User: The target is a PspA/IM30 family protein.

Target sequence: MSLWHTIKKELDGSFDAVRKSLSEALDMAEDLTRKGRTKLEVQSAKSDIRSQMTELGGRVHQMVVEEGITDVSGDVEVQSILDRIKLLEQKIEENEEDLRRESALRAEKTAG

Starting binder: SQEIIRLYKQLERFNVTMIRLAREGYRELTEAERLQSILRNPAKVGGNRAAVTKEFNEVKARLRNLANQIAVTGEKADGTLARLAAA

Backbone model:
Amino acid sequence: MSLWHTIKKELDGSFDAVRKSLSEALDMAEDLTRKGRTKLEVQSAKSDIRSQMTELGGRVHQMVVEEGITDVSGDVEVQSILDRIKLLEQKIEENEEDLRRESALRAEKTAG
Amino acid sequence: SQEIIRLYKQLERFNVTMIRLAREGYRELTEAERLQSILRNPAKVGGNRAAVTKEFNEVKARLRNLANQIAVTGEKADGTLARLAAA
């Protein structure tokens, strides 16, 4: 990245230019770290939802096929799994909203 | 999907390293500016010009080494970004 080359080159010149380049590098690395962590959280939550859906399917199959229970909405285990899925979906939406907000802010800055 | 997660974790390690190096660079830069101010003021330097000059050159050498580490870490982060874009 040309920014890193600029920092190295500027040590033979002005300290003001070096300071500006370090500030830009720090801001960029912190921004990429935050975005990366948010995206990783979304991927992890999606994987957790898939596991919860599998567990839900297993419980419903057991109730209907093995126990002969057709009204699954009252089951404590089913409700617990559904609650976990809802929380995970909320976490995904909050993180994706954060990413959209940051992208809109960046587009505004580059536009001007 | 596990490869994508691994690449994001790798990117985070490089960026955390970049933040540490940049913060260390700020500390050394502040010291370099302090020493330069002393050297520009003959009344402040007194009889210690050679010692202050040696210290100033040492700080600049450390800044150059930090710049090299930043450049290498940035190249690794760029490589990881390229792999993520291809995935």

Advisor: Every structure and outcome here is a computer prediction, with nothing measured in a lab.

User: Does changing the binder's glutamate 12 to tryptophan and asparagine 15 to leucine make it stick better?

Advisor: No, predicted binding is worse, so the start remains the parent sequence. In the binder's first helix, Glu12 forms a salt bridge with target Arg37, and Asn15 rests against target Ala29. The variant cannot be placed reliably. Trading a charge partner for a bulky ring may be responsible, but the two mutations are not separated.

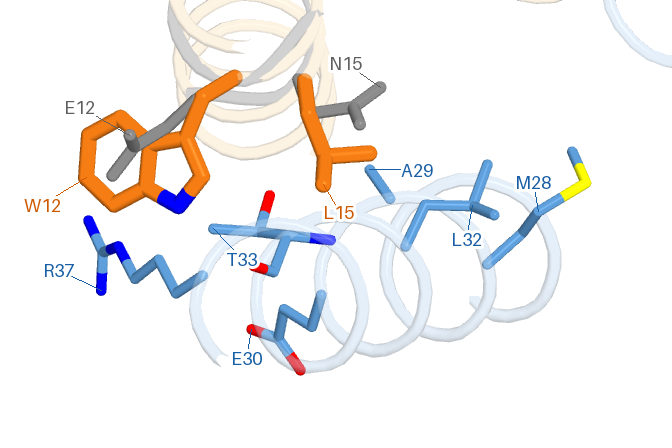
Glutamate 12 to tryptophan and asparagine 15 to leucine, overlaid on the parent's pose, with old side chains gray, new ones orange, and target residues including Ala29 and Arg37 blue. The close-ups each come from a single predicted structure, whose polar contacts are dashed; only those that persist from model to model count as bonds in the text.

User: Would alanine 71 to leucine disrupt binding?

Advisor: No, predicted binding looks undisturbed. Ala71, in the binder's second helix, only grazes target Trp4, and leucine finds no consistent partner for its extra carbons. The mutation is not kept.

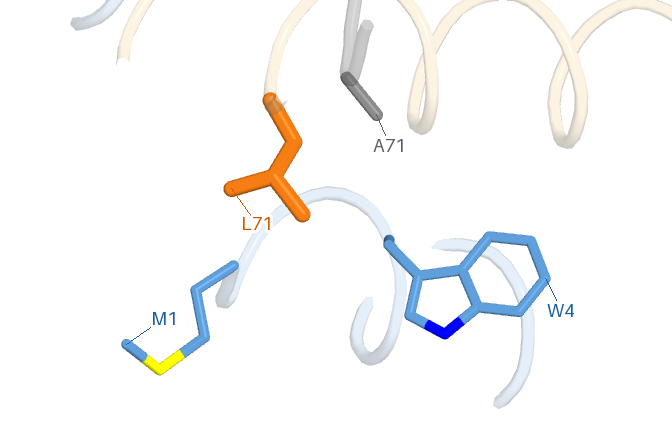
Alanine 71 to leucine, with target Met1 and Trp4.

User: Rate isoleucine 19 to phenylalanine with leucine 63 to valine: helps, hurts, or neutral?

Advisor: Neutral in the prediction, so the parent sequence stays. Binder Phe19 keeps isoleucine's contacts with target Leu26 and Ala29 but not Glu30, while the smaller Val63 still reaches target Leu11. Salt bridges to target Arg37 and Glu30 disappear, and the contacts do not explain why that costs so little.

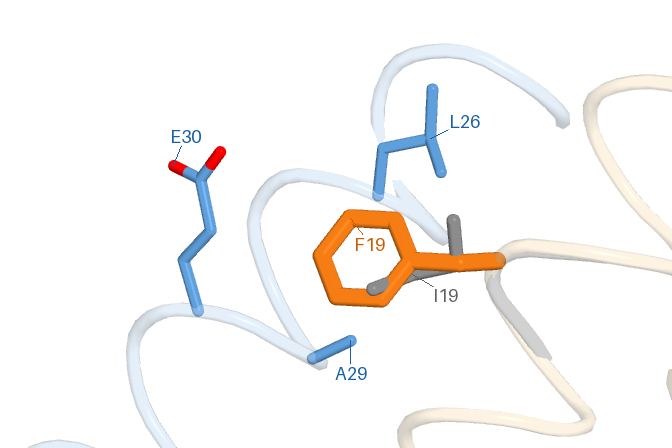
Isoleucine 19 to phenylalanine, with the parent overlaid on the new pose beside target Leu26, Ala29 and Glu30.

User: Would leucine 29 to phenylalanine make binding worse or better?

Advisor: Worse, as modelled, and it is dropped. Leu29, on the binder's first helix, lies against target Phe15, Val18 and Arg19. With phenylalanine, no dependable arrangement of the complex emerges, suggesting that the rigid ring is too large here.

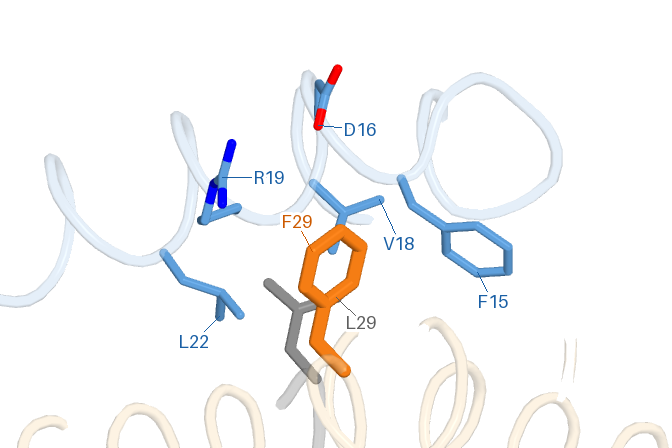
Leucine 29 to phenylalanine, with target Phe15, Val18 and Arg19.

User: Would arginine 23 to leucine, glutamate 33 to leucine and isoleucine 70 to methionine be a step backward?

Advisor: No, the prediction is more like standing still, and none is kept. The leucines give up the salt bridges from binder Arg23 to target Glu30 and from binder Glu33 to target Arg19. Flexible Met70 retains the contact with target Trp4 and also reaches target Ile7 and Leu22. Added nonpolar packing may offset the lost charge pairs.

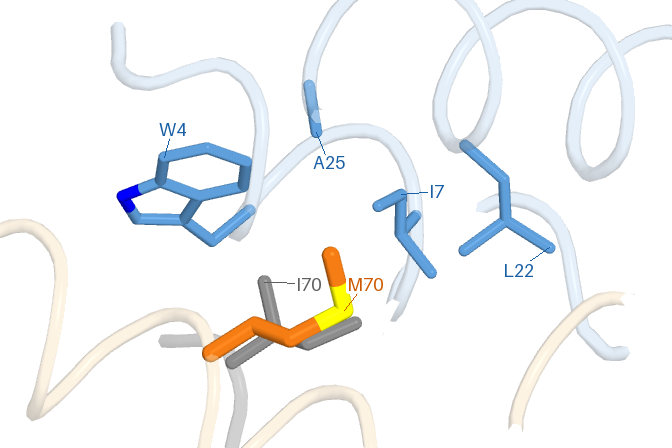
Isoleucine 70 to methionine, with target Trp4, Ile7 and Leu22.

User: Compare the glutamate 12 to aspartate variant with the parent sequence: which binds more tightly?

Advisor: The variant, by a large predicted margin, and it becomes the parent sequence. Aspartate keeps the packing and salt bridge with target Arg37, using a side chain one carbon shorter. Binder Ile4 now meets target Gln43, and binder Asn15 meets target Thr33. The shorter link plausibly lets this end of the first helix settle more snugly.

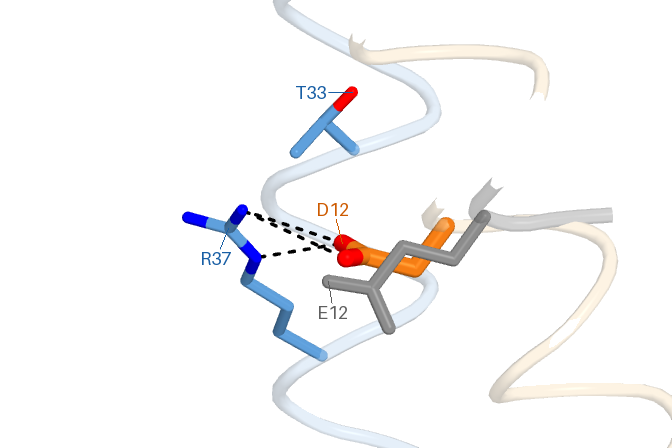
Glutamate 12 to aspartate, with target Thr33 and Arg37.

User: Does isoleucine 5 to valine improve the binder's hold?

Advisor: No, it weakens predicted binding, so isoleucine stays. Near the start of the first helix, binder Ile5 spans target Leu40 and Gln43, whereas valine reaches only Leu40. Binder Tyr8 also loses target Gln43, and binder Asn15 loses target Thr33. Isoleucine's extra carbon seems to help seat this whole stretch.

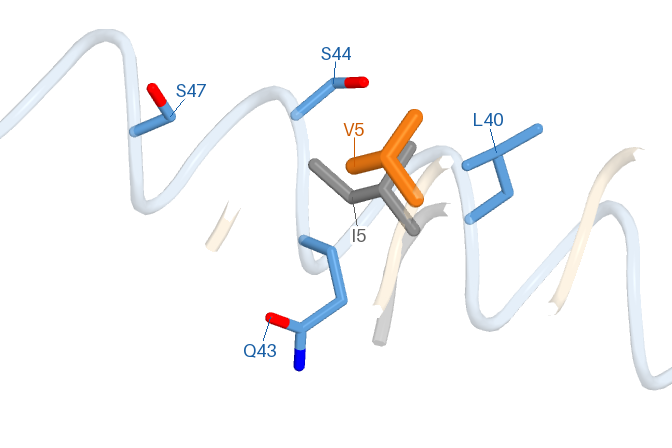
Isoleucine 5 to valine, with target Leu40 and Gln43.

User: Would leucine 29 to isoleucine, lysine 60 to alanine and isoleucine 70 to lysine disrupt binding?

Advisor: Yes, predicted binding is far worse, and all three are discarded. Binder Ile29 adds target Leu22 to leucine's contacts, and Ala60 settles against target Leu11, which lysine only brushed. Binder position 70 leaves target Trp4 for Leu3, the pose shifts, and binder Met18 loses Trp4 too. A charge beside that ring may be costly, as may a beta-branched residue at 29, but this round cannot assign the blame.

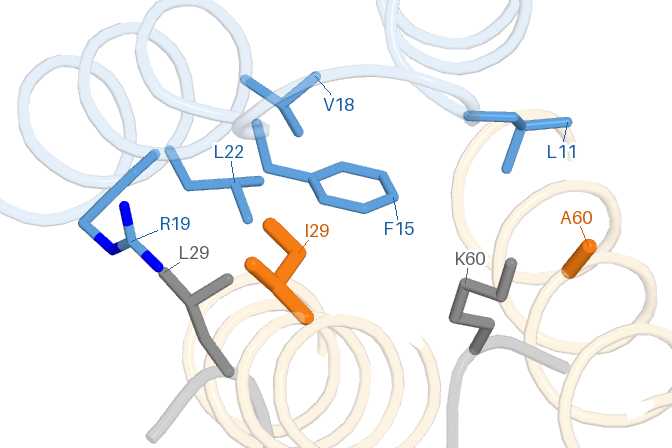
Leucine 29 to isoleucine and lysine 60 to alanine, with target Leu11, Phe15, Val18, Arg19 and Leu22.

User: Does arginine 64 to phenylalanine help, hurt, or come out neutral?

Advisor: It is computed to be neutral and is not carried forward. On the second helix, binder Arg64 touches target Leu11 and pairs with target Asp12. Phenylalanine loses that salt bridge but lies against target Leu11 and Lys8, apparently an even trade.

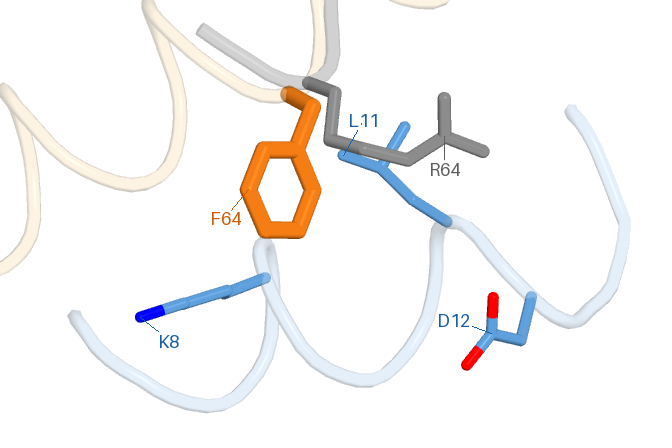
Arginine 64 to phenylalanine, with target Lys8, Leu11 and Asp12.

User: Hypothetically, would leucine 29 to alanine make this binder worse or better?

Advisor: Better, by prediction, and this is the new parent sequence. Alanine keeps target Val18 and Arg19 but releases target Phe15, which now touches Lys60 and Leu63 on the binder's second helix. A small residue may leave room for that ring to nestle between the helices, which also fits the poor result with phenylalanine at 29.

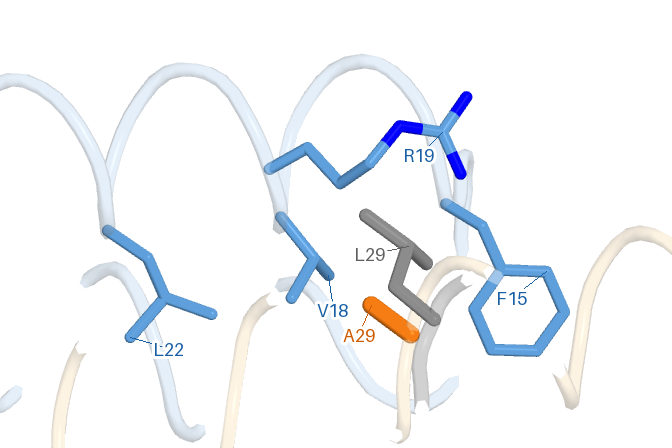
Leucine 29 to alanine, with target Phe15, Val18 and Arg19.

User: Would alanine 29 to leucine with threonine 30 to serine be a step backward?

Advisor: Yes, modelled binding worsens, so the parent sequence stands. Leucine adds target Phe15 and Leu22 to alanine's contacts, but binder Leu63 loses Phe15. Binder position 30 only skims target Arg19 with either residue. Given the previous round, leucine is the likelier cause, even though it touches more of the target.

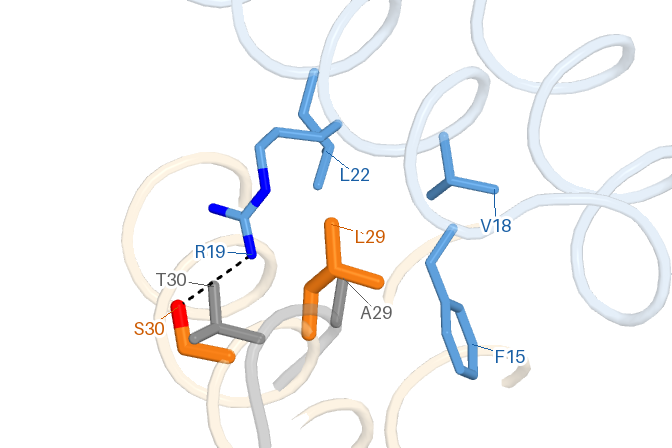
Alanine 29 to leucine and threonine 30 to serine, with target Phe15, Val18, Arg19 and Leu22.

User: Which binds more tightly, the tyrosine 26 to glutamate variant or the parent sequence?

Advisor: The parent sequence is predicted to, and it is retained. Its Tyr26, in the first helix, leans on target Arg19. Glutamate instead meets target Leu22 and Ser23, hydrogen bonding to the serine's backbone, while binder Glu33 loses target Phe15. The new bond may not repay the cost of partly burying a charge.

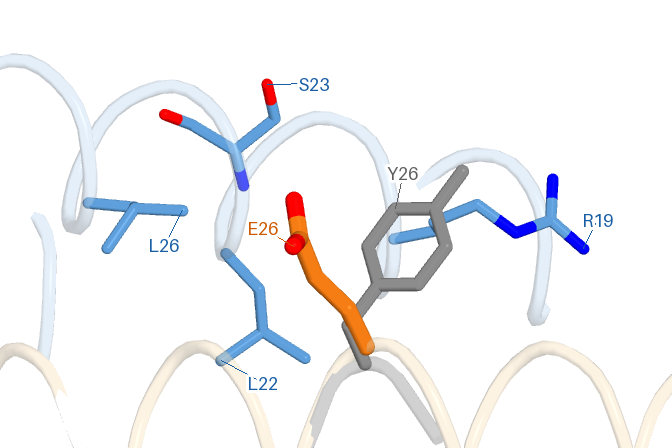
Tyrosine 26 to glutamate, with target Arg19, Leu22 and Ser23.

User: Does pairing tyrosine 26 to glutamate with phenylalanine 56 to leucine make the binder stick better?

Advisor: No, binding is expected to be worse, and neither is kept. Binder Glu26 makes the same contacts as in the previous round, and Leu56 still touches target Phe15 from the second helix. Binder Glu33 loses both Phe15 and its salt bridge to target Arg19. Glutamate alone already hurts, so the leucine's own effect is unclear.

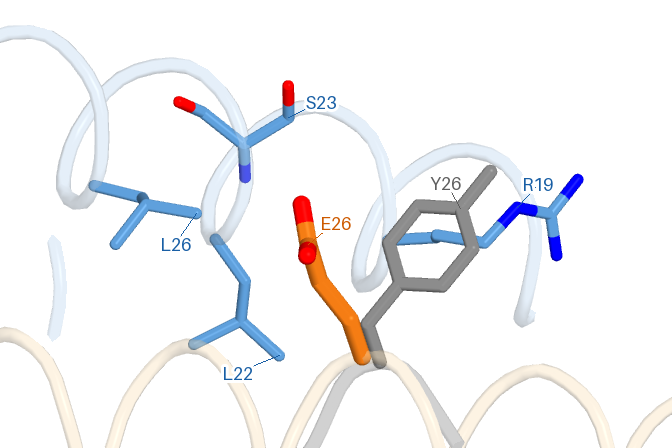
Tyrosine 26 to glutamate in the double variant, with target Arg19, Leu22 and Ser23.

User: Would asparagine 68 to aspartate and glutamate 75 to aspartate disrupt binding?

Advisor: No, they enhance predicted binding, and both enter the parent sequence. On the binder's second helix, Asn68 hardly reaches target Lys8 in the parent, whereas negatively charged Asp68 forms a salt bridge with it. Position 75 moves from target Met1 to a hydrogen bond with target His5. Binder Ile70 also gains target Ile7, and binder Ala71 gains His5. Either mutation, or both, could account for the improvement.

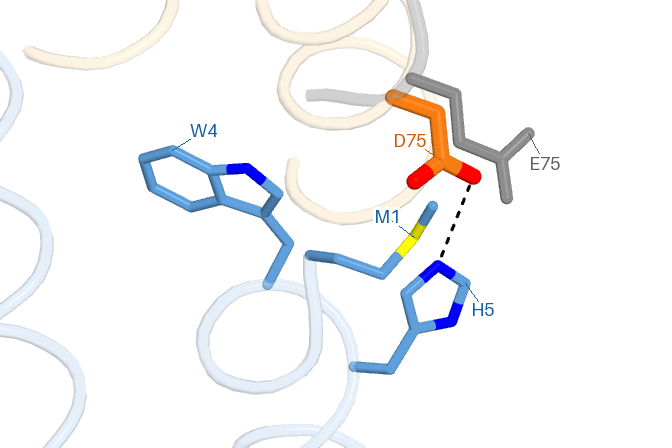
Glutamate 75 to aspartate, with target Met1, Trp4 and His5.

User: Rate asparagine 15 to leucine, alanine 22 to leucine and tyrosine 26 to leucine: helps, hurts, or neutral?

Advisor: The set helps, according to the prediction, and joins the parent sequence. Along the first helix, binder Leu15 keeps target Thr33 and adds Leu32. Binder Leu22 extends from target Leu26 to target Leu22 and Ala25, while binder Leu26 holds target Arg19 and adds target Leu22. Together they appear to match a nonpolar stripe on the target, though none can be credited alone.

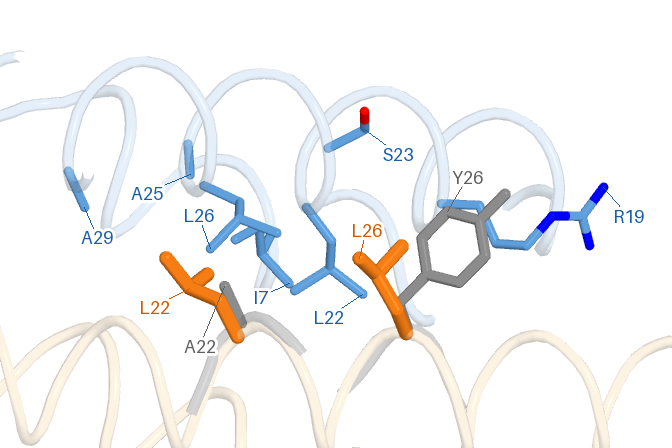
Alanine 22 to leucine and tyrosine 26 to leucine, with target Arg19, Leu22, Ala25 and Leu26.

User: Would glycine 25 to arginine leave the binder worse or better?

Advisor: Worse in predicted binding, so glycine stays. Binder Gly25, in the first helix, makes only glancing contact with target Leu22. Arginine reaches target Leu11 and Leu22, but binder Leu22, Ala29 and Phe56 lose target Leu22, Arg19 and Phe15, respectively. The long, charged side chain probably pries apart a tight, largely nonpolar region.

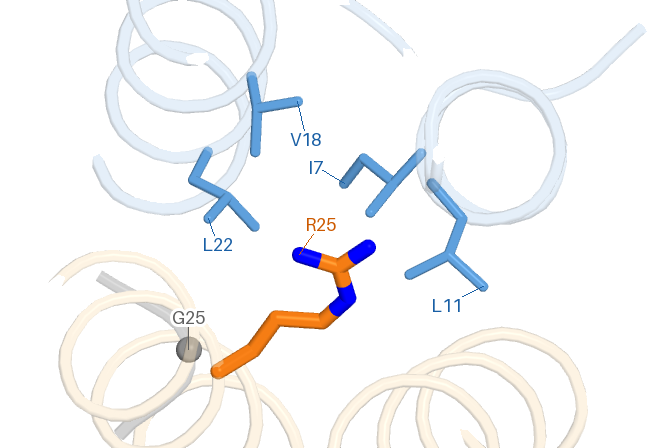
Glycine 25 to arginine, with target Ile7, Leu11, Val18 and Leu22.

User: Which design ranks best overall?

Advisor: The one from the three-leucine round, with a confidently modelled interface and predicted binding far better than the start's. It carries Asp12, Leu15, Leu22, Leu26, Ala29, Asp68 and Asp75.

Its sequence: SQEIIRLYKQLDRFLVTMIRLLREGLREATEAERLQSILRNPAKVGGNRAAVTKEFNEVKARLRNLADQIAVTGDKADGTLARLAAA

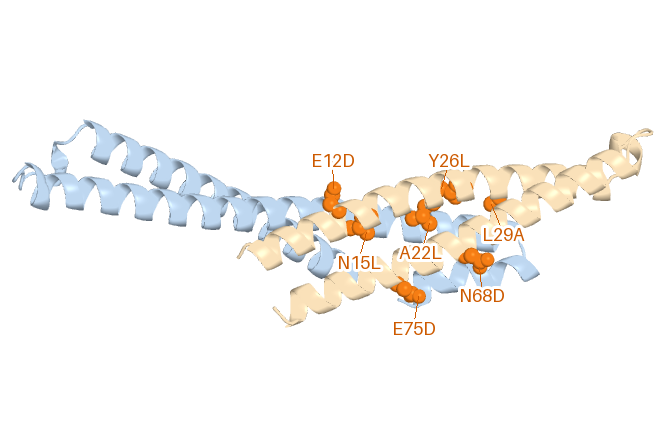
The whole final complex, with the target pale blue, the binder pale orange, and side chains that differ from the start as orange spheres.

User: What does this target want from a binder?

Advisor: The predictions favor a long nonpolar face flanked by charge partners. On the binder's first helix, that means isoleucine over valine at 5, against target Leu40 and Gln43, and leucines at 15, 22 and 26, supported as a group. Aspartate at 12, facing target Arg37, gives the largest predicted gain. On the second helix, aspartates at 68 and 75 are favored as a pair, opposite target Lys8 and His5, and a nonpolar residue at 70 appears to suit target Trp4.

They also favor small residues, glycine at 25 and alanine at 29, with binder Phe56, Lys60 and Leu63 gathered around target Phe15. They argue against bulk at 29, arginine at 25 and glutamate at 26, and less certainly against tryptophan at 12 and lysine at 70, which appear only in combinations. Replacing the salt bridges at 23, 33 or 64 with nonpolar side chains brings no predicted gain in these variants.